# Minibinder variants against a MarR family regulator

The target is a MarR family winged helix-turn-helix transcriptional regulator from Paraburkholderia.

Target sequence: MNDADCFDASHGFAMRRAARYISKLYERHLKAAALTPTQFAILGRLSGGEKLTFCELADTLLLDRTTLVRAASALRRARLVRAEATGDDARTLHFALTDEGRAAHRAARPLWDAAQQELEREFGRERAQGLRRELLELAKLGRR

Starting binder sequence: MSANEKRIEEILRKILAIGQAPEEEPDEDLDAEFERLAEELREEMNVSENEAMQTIVEGDEEANQ

Computed backbone of the complex, before any changes:
């Protein structure tokens, strides 16, 4: 009997182990910018000038509510994002980048690129792209 | 303060403490507790999900000022 077979056969266990590796890889690279990978993703999503509600951010980034609240709160404390009323519904706020947030995202982008390149070097570029596709398809099942 | 207002204040206090936790590792129990409290907050305040979540995000900023 081989205990390793039990661990390797579990889809959930395998994915959690991989996620831990990936998270540490990106965290290491982004540390110099004082951003978490989730914070960087939020800044990136807003960098095109769009203003998004909380729910729109969560849906487009495939984030659960807890993760988004923690990251958005940290970004507001750092004054990198703001919430503002837009259009006809003043009760519903939209998140947008501040000038500081735009600059922070721009400064962090090379660090994120380095993390991407390390993963592709270590795992294989085509393998990483294929895995990303499958994992995003799986993540969308949780949003249904 | 009414019972409803006391419950809202209690929920907000708990949620803000969870929201200030470090973003290091996923914690399924903490995430589940947050989701339960956030849903209860939305129902007690009788607001949309966006309004409840933005209140939490804005409340955290005010509490830390």
């Amino acid at each position: 009997m081989n205990d390793a077979d039990c661990f390797d056969a579990s889809h959930g266990f395998a994915m959690r182990r991989a996620a831990r590796y990936i998270s540490k890889l990106y965290e290491r690279h982004l540390k110099a910018a004082a951003l978490t990978p989730t914070q960087f993703a939020i800044l990136g999503r807003l960098s095109g000038g769009e203003k998004l509600t909380f729910c729109e951010l969560a849906d487009t980034l495939l984030l659960d509510r807890t993760t988004l609240v923690r990251a958005a709160s940290a970004l507001r404390r750092a004054r990198l994002v703001r919430a503002e009323a837009t259009g006809d519904d003043a009760r519903t706020l939209h998140f947008a980048l501040t000038d500081e947030g735009r600059a922070a995202h721009r400064a962090a982008r090379p660090l994120w690129d380095a993390a991407q390149q390390e993963l592709e070097r270590e795992f294989g570029r085509e393998r990483a792209q294929g895995l990303r596709r499958e994992l995003l398809e799986l993540a969308k099942l949780g949003r249904r | 303060m009414s019972a409803n207002e006391k419950r809202i204040e209690e929920i907000l206090r708990k949620i803000l403490a969870i929201g200030q936790a470090p973003e290091e590792e996923p914690d399924e129990d903490l995430d589940a507790e947050f989701e339960r409290l956030a849903e209860e907050l939305r129902e007690e305040m009788n607001v949309s999900e966006n309004e409840a979540m933005q209140t939490i995000v804005e409340g955290d900023e005010e509490a830390n000022q």

All structures and binding outcomes here are computational predictions, and none has been measured.

## 1. F34L+E49H

Q: Binder Phe34 rests against target Arg65, Thr66 and Val69, while binder Glu49 touches target Cys55 and forms a salt bridge with Arg65. In which direction does F34L+E49H push predicted binding?

A: Downward from the starting design. The mutant cannot be placed reliably on the target. Losing the ring, the charge pair or both may be responsible.

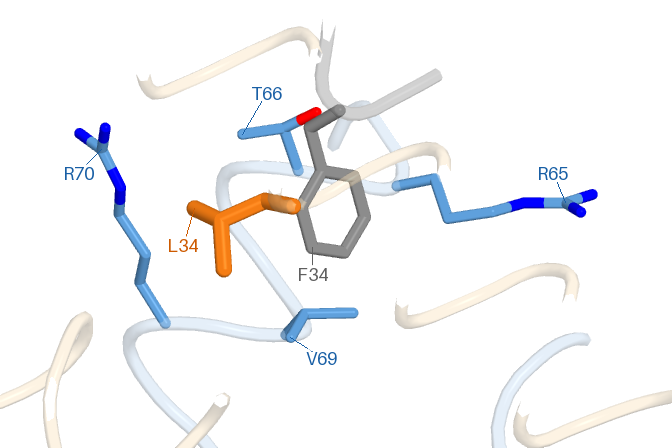
F34L beside target Arg65, Thr66, Val69 and Arg70, with the old side chain gray, the new one orange and target residues blue. The close-ups each come from a single predicted structure, whose polar contacts are dashed; some don't hold up in repeat predictions, and the text doesn't count them.

## 2. F34Y

Q: F34Y adds a hydroxyl to the binder ring lying on target Arg65, Thr66 and Val69. Is it correct to say that this mutant outperforms the starting design?

A: No, it is predicted to underperform, and its placement is uncertain. The site may lack room or a hydrogen-bond partner for the hydroxyl.

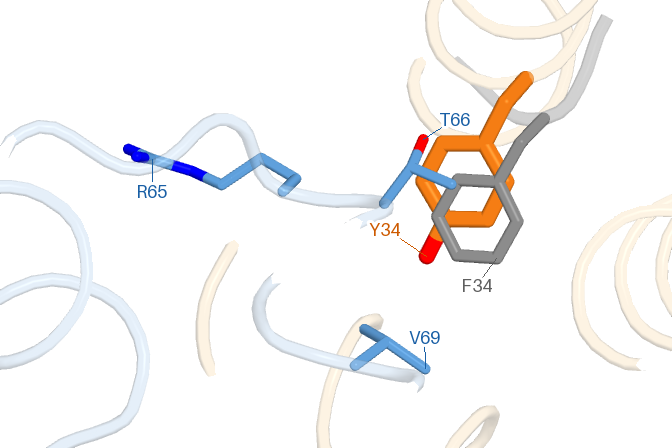
F34Y with target Arg65, Thr66 and Val69.

## 3. V57A

Q: Binder Val57, in helix 3, sits among target Phe54, Val69, Ala72 and Ser73. Is the V57A mutant predicted to bind more tightly or more loosely than the starting design?

A: More loosely, with no dependable bound structure. Alanine is probably too small to fill this largely nonpolar hollow.

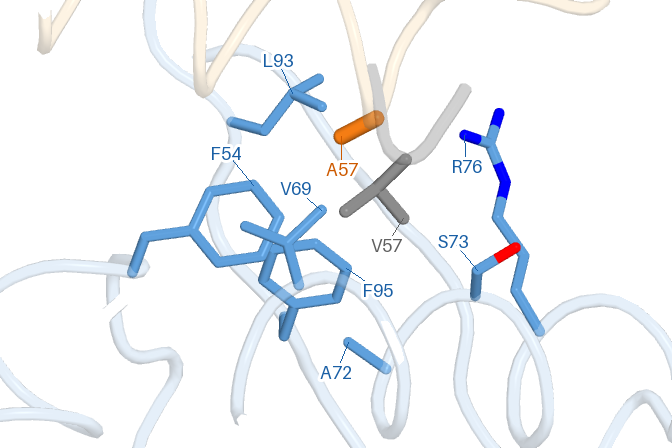
V57A amid target Phe54, Val69, Ala72 and Ser73.

## 4. Q54M

Q: Binder Gln54, in helix 3, hydrogen-bonds to the backbone of target Arg91 and Leu93 and touches Thr92 and Leu93. Which way does Q54M move predicted binding?

A: Sharply upward, and the mutation is carried forward. Met54 lies against target Leu93 and Phe95. Burying a flexible nonpolar side chain there seems to outweigh the lost hydrogen bonds. The gain comes even though binder Glu25 loses its salt bridge to target Arg20 and binder Asn50 its contact with target Thr92.

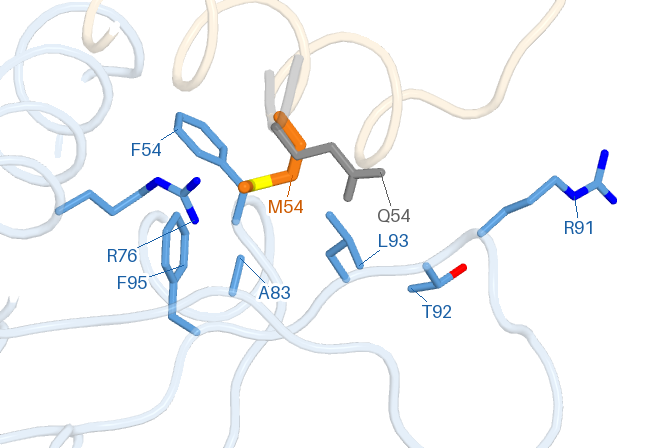
Q54M near target Arg91, Thr92, Leu93 and Phe95.

## 5. E49F+I56L

Q: Binder Glu49 pairs with target Arg65 and touches Cys55, and binder Ile56 leans on target Val69. Does E49F+I56L outperform the best design so far?

A: No, it is predicted to fall far short, and no clear binding arrangement emerges. Phenylalanine cannot keep the salt bridge, and leucine branches differently from isoleucine, so either mutation could contribute.

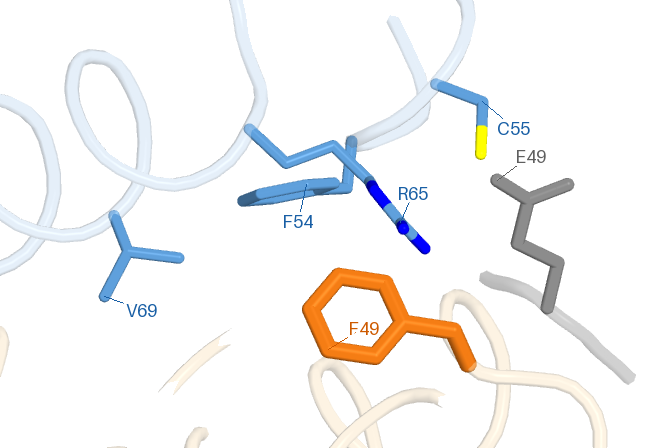
E49F with target Phe54, Cys55, Arg65 and Val69.

## 6. A21V+E24Y+N50F

Q: In binder helix 1, Ala21 makes a backbone hydrogen bond to target Arg70, and Glu24 has no lasting target contact. Binder Asn50, in helix 3, nestles against target Thr53 and Cys55, hydrogen-bonding to Thr53 and the backbone of Phe54 and Cys55. Does A21V+E24Y+N50F tighten or loosen predicted binding?

A: It loosens it greatly, leaving no trustworthy model of the complex. A phenyl ring cannot supply the hydrogen bonds of Asn50, which is a plausible cause, although the other mutations may share the blame.

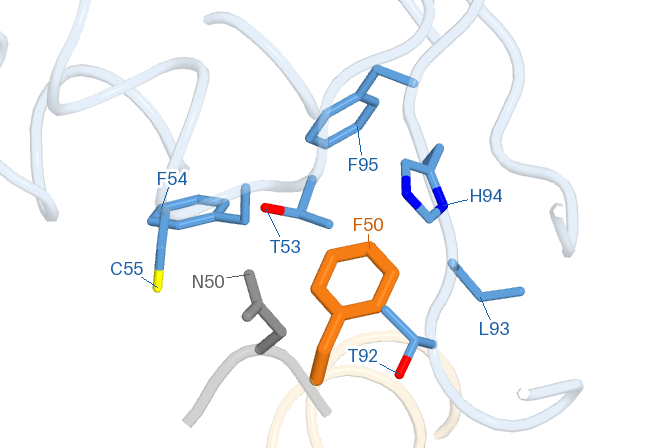
N50F, laid onto the earlier design's pose, near target Thr53, Phe54, Cys55 and Thr92.

## 7. P22L+D60F

Q: Binder Pro22, in helix 1, only grazes target Arg70. Binder Asp60, in helix 3, touches target Val69 and Ser73, hydrogen-bonds to Ser73 and forms a salt bridge with Arg77. In which direction does P22L+D60F push predicted binding?

A: Upward, and both mutations are kept. Leu22 meets target Thr66, and Phe60 covers target Val69 and Arg70. The added nonpolar packing may repay the loss of Asp60's polar contacts and of a backbone hydrogen bond from binder Gly19 to target Arg70. Neither mutation can be credited alone.

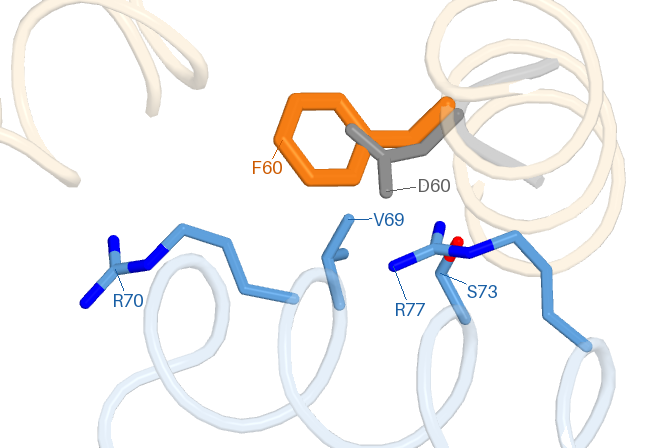
D60F with target Val69, Arg70, Ser73 and Arg77.

## 8. F34R

Q: F34R replaces the binder ring on target Arg65, Thr66 and Val69 with a long, positive side chain. Is it correct that this mutant beats the best design so far?

A: No, its predicted binding is much weaker. Arg34 touches and hydrogen-bonds to target Thr66 but leaves Arg65 and Val69. Binder Leu22 also loses target Thr66, and binder Glu35 its salt bridge to target Arg65. A flexible cation probably substitutes poorly for a ring so close to a target arginine.

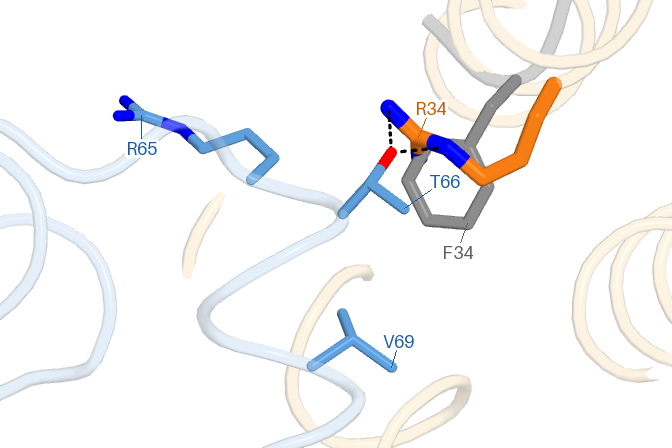
F34R beside target Arg65, Thr66 and Val69.

## 9. N50L+E51Q

Q: Binder Asn50 hydrogen-bonds to target Thr53 and the backbone of Phe54 and Cys55, while binder Glu51 lies along target Arg91. Is N50L+E51Q expected to bind more tightly or more loosely than the best design so far?

A: Far more loosely, and its position on the target is unresolved. Leucine is close to asparagine in size but lacks its polar group, suggesting that the hydrogen bonds matter. Removing the charge beside target Arg91 may also hurt.

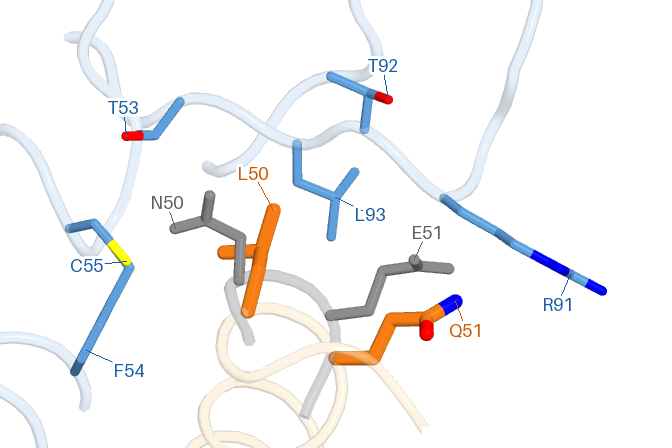
N50L+E51Q near target Thr53, Phe54, Cys55 and Arg91.

## 10. F34H

Q: F34H puts a smaller, more polar ring where binder Phe34 meets target Arg65, Thr66 and Val69. Where does it push predicted binding?

A: Nowhere; binding stays about level, and Phe34 is retained. His34 packs only against target Thr66, and the salt bridge from binder Glu35 to target Arg65 disappears. The contacts do not explain this tolerance, but a compact, flat, mostly uncharged ring may be enough here.

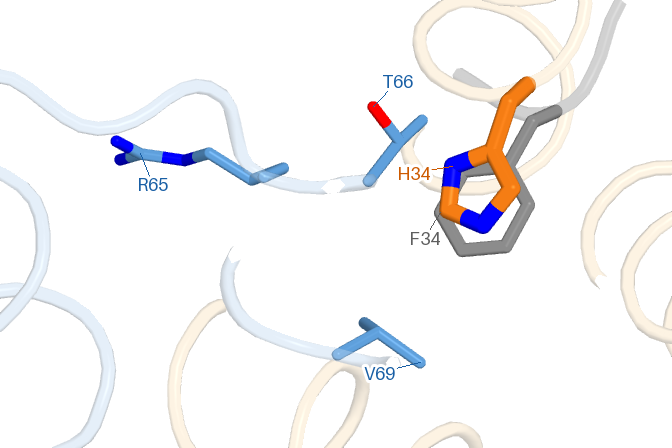
F34H with target Arg65, Thr66 and Val69.

## 11. F34Q+N50T+F60Y

Q: Binder Phe34 contacts target Arg65, Thr66 and Val69; binder Asn50 hydrogen-bonds to target Thr53, Phe54 and Cys55; and binder Phe60 covers target Val69 and Arg70. Does F34Q+N50T+F60Y outperform the best design so far?

A: No, it underperforms by a wide predicted margin. Gln34 hydrogen-bonds to target Thr66 and Arg70, and Tyr60 adds contact with target Ser73, but Thr50 merely brushes target Arg91 and Leu93. Binder Leu22 and Asp31 lose their hold on target Thr66, and binder Glu35 leaves target Arg65 for the like-charged Asp64. The broken network at position 50 is one likely cause among several.

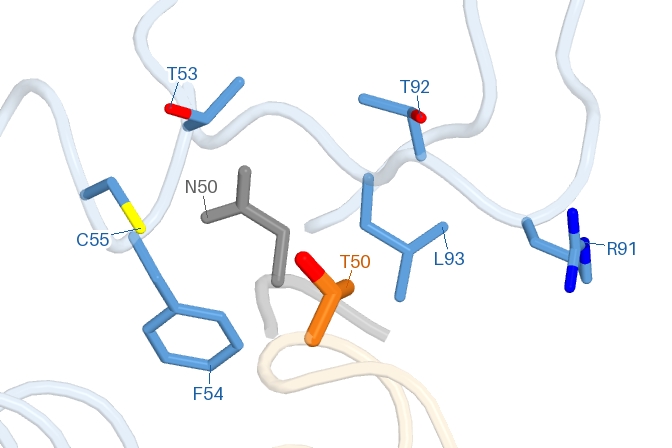
N50T near target Thr53, Phe54, Cys55, Arg91 and Leu93.

## 12. E51D

Q: Binder Glu51 lies along target Arg91, and E51D shortens it while keeping its charge. Is predicted binding tighter or looser than for the best design so far?

A: Looser. Asp51 scarcely reaches target Arg91 and Thr92. Binder Asn50 also loses its hydrogen bond to the target Phe54 backbone, and binder Phe34 its contact with target Arg65. Side-chain length therefore appears to matter at position 51.

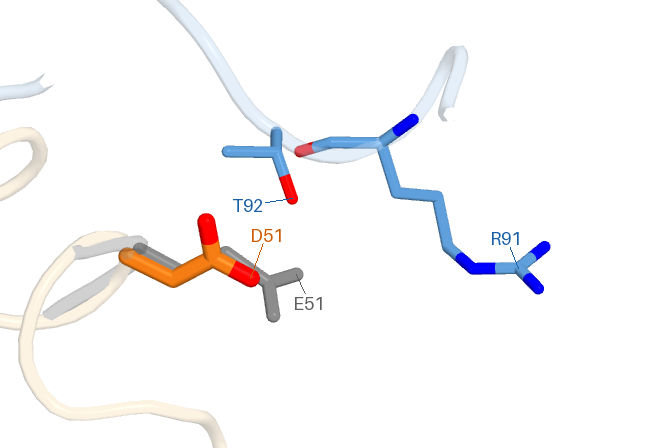
E51D beside target Arg91 and Thr92.

## 13. F34R+E61R

Q: Binder Phe34 rests on target Arg65, Thr66 and Val69. Binder Glu61 touches target Arg76 and Arg77, with a salt bridge to Arg76 and a backbone hydrogen bond to Ser73. Which way does F34R+E61R move predicted binding?

A: Steeply downward, with no reliable docked structure. Arg61 would probably repel the target arginines, but F34R is already very costly alone, so the effect of E61R remains unknown.

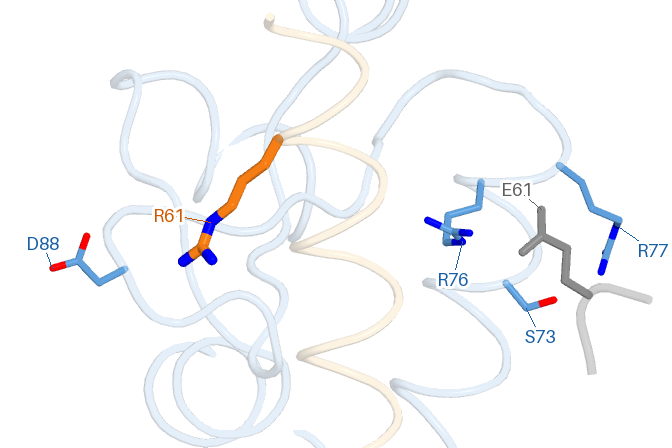
E61R, laid onto the earlier design's pose, with target Ser73, Arg76, Arg77 and Asp88.

## 14. L22A+I56A

Q: Binder Leu22 touches target Thr66, and binder Ile56 touches target Val69. Is it correct to say that L22A+I56A improves on the best design so far?

A: No, it is predicted to do far worse. Ala56 still reaches target Val69, but Ala22 only skims target Arg70, and binder Glu23 no longer packs against that arginine. The smaller side chains probably bury too little surface, though their effects cannot be separated.

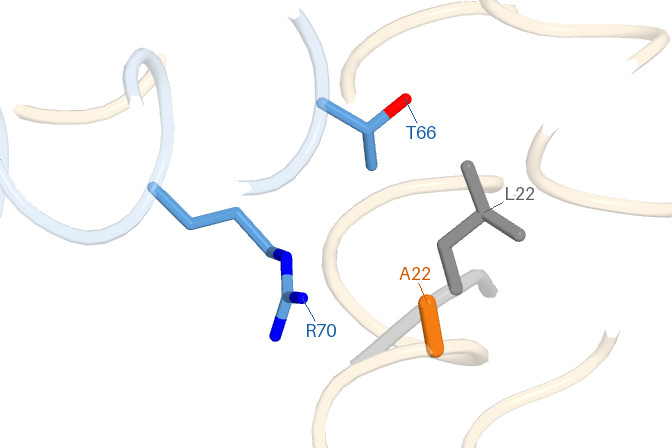
L22A with target Thr66 and Arg70.

## 15. L22A+E23D+E61D

Q: Binder Leu22 and Glu23 lean on target Thr66 and Arg70, respectively. Binder Glu61 lies against target Arg76 and Arg77, pairing with the former. Does L22A+E23D+E61D tighten or loosen predicted binding?

A: It loosens it greatly. Asp23 forms a salt bridge with target Arg70, and Asp61 pairs with target Arg76 and hydrogen-bonds to Ser73, yet all the mutated positions lose their packing. Binder Asp31 also loses its hydrogen bond to target Thr66, and binder Val57 its contact with target Ala72. Charge pairing seemingly cannot make up for the shorter side chains.

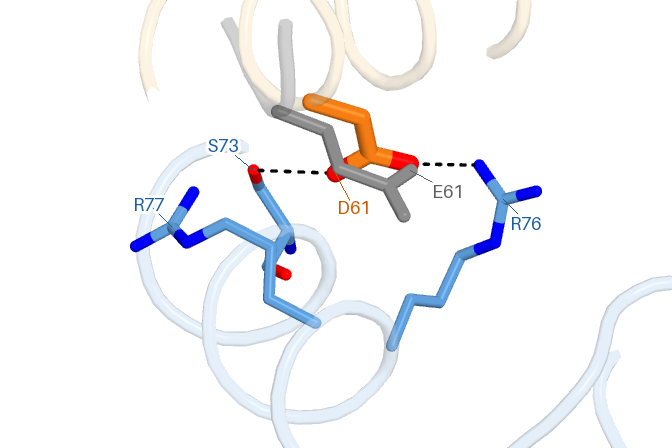
E61D beside target Ser73, Arg76 and Arg77.

## 16. G19L+E35N+N50D

Q: Binder Gly19, in helix 1, hardly reaches target Arg70, and binder Glu35, in helix 2, pairs with target Arg65. Binder Asn50 hydrogen-bonds to target Thr53 and the backbone of Phe54 and Cys55. In which direction does G19L+E35N+N50D push predicted binding?

A: Upward, and all three mutations are kept. Leu19 spreads over target Thr66, Val69 and Arg70, and binder Leu22 gains contact with that arginine. Asn35 hydrogen-bonds to target Arg65, while Asp50 preserves the contacts of Asn50. The new packing may help, as may a carboxylate facing backbone NH groups, but no mutant isolates either.

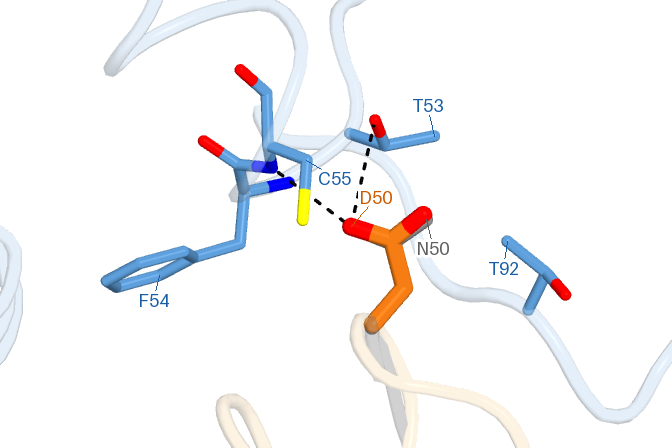
N50D with target Thr53, Phe54, Cys55 and Thr92.

## What this target wants from a binder

The best design overall carries G19L+P22L+E35N+N50D+Q54M+D60F and is predicted to bind far better than the start, with a confidently modelled interface.

Final binder sequence: MSANEKRIEEILRKILAILQALEEEPDEDLDAEFNRLAEELREEMNVSEDEAMMTIVEGFEEANQ

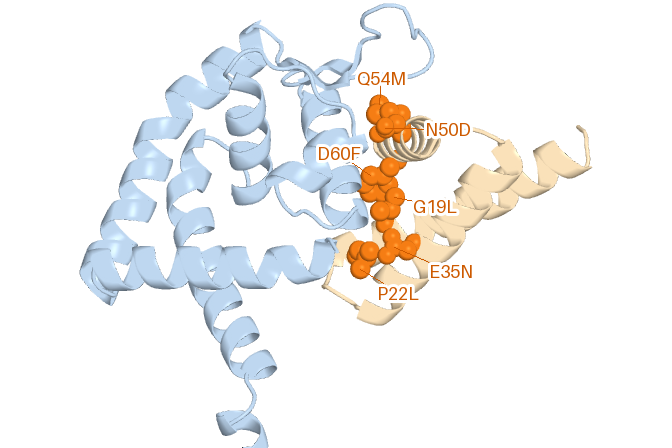
The whole final complex, with the target pale blue, the binder pale orange and side chains that differ from the start as orange spheres.

The predictions favor substantial nonpolar side chains along binder helix 3. Single mutations best support Met54, against target Leu93 and Phe95, and Val57, among target Phe54, Val69, Ala72 and Ser73. Binder Leu19, Leu22 and Phe60 extend the packing around target Thr66 and Arg70, although their support comes from combined mutations. Binder position 34 appears to want a compact ring, either phenylalanine or histidine.

Among polar residues, the predictions favor asparagine or aspartate at binder position 50, where either can hydrogen-bond to the target backbone. Binder glutamates 49, 51 and 61 face target Arg65, Arg91 and Arg76, respectively, and the value of their length is clearest at position 51.

The predictions argue against tyrosine or arginine at binder position 34, alanine at 57 and aspartate at 51. Less directly, they also discourage breaking the hydrogen bonds at 50, removing the charge at 49 and trimming Leu22.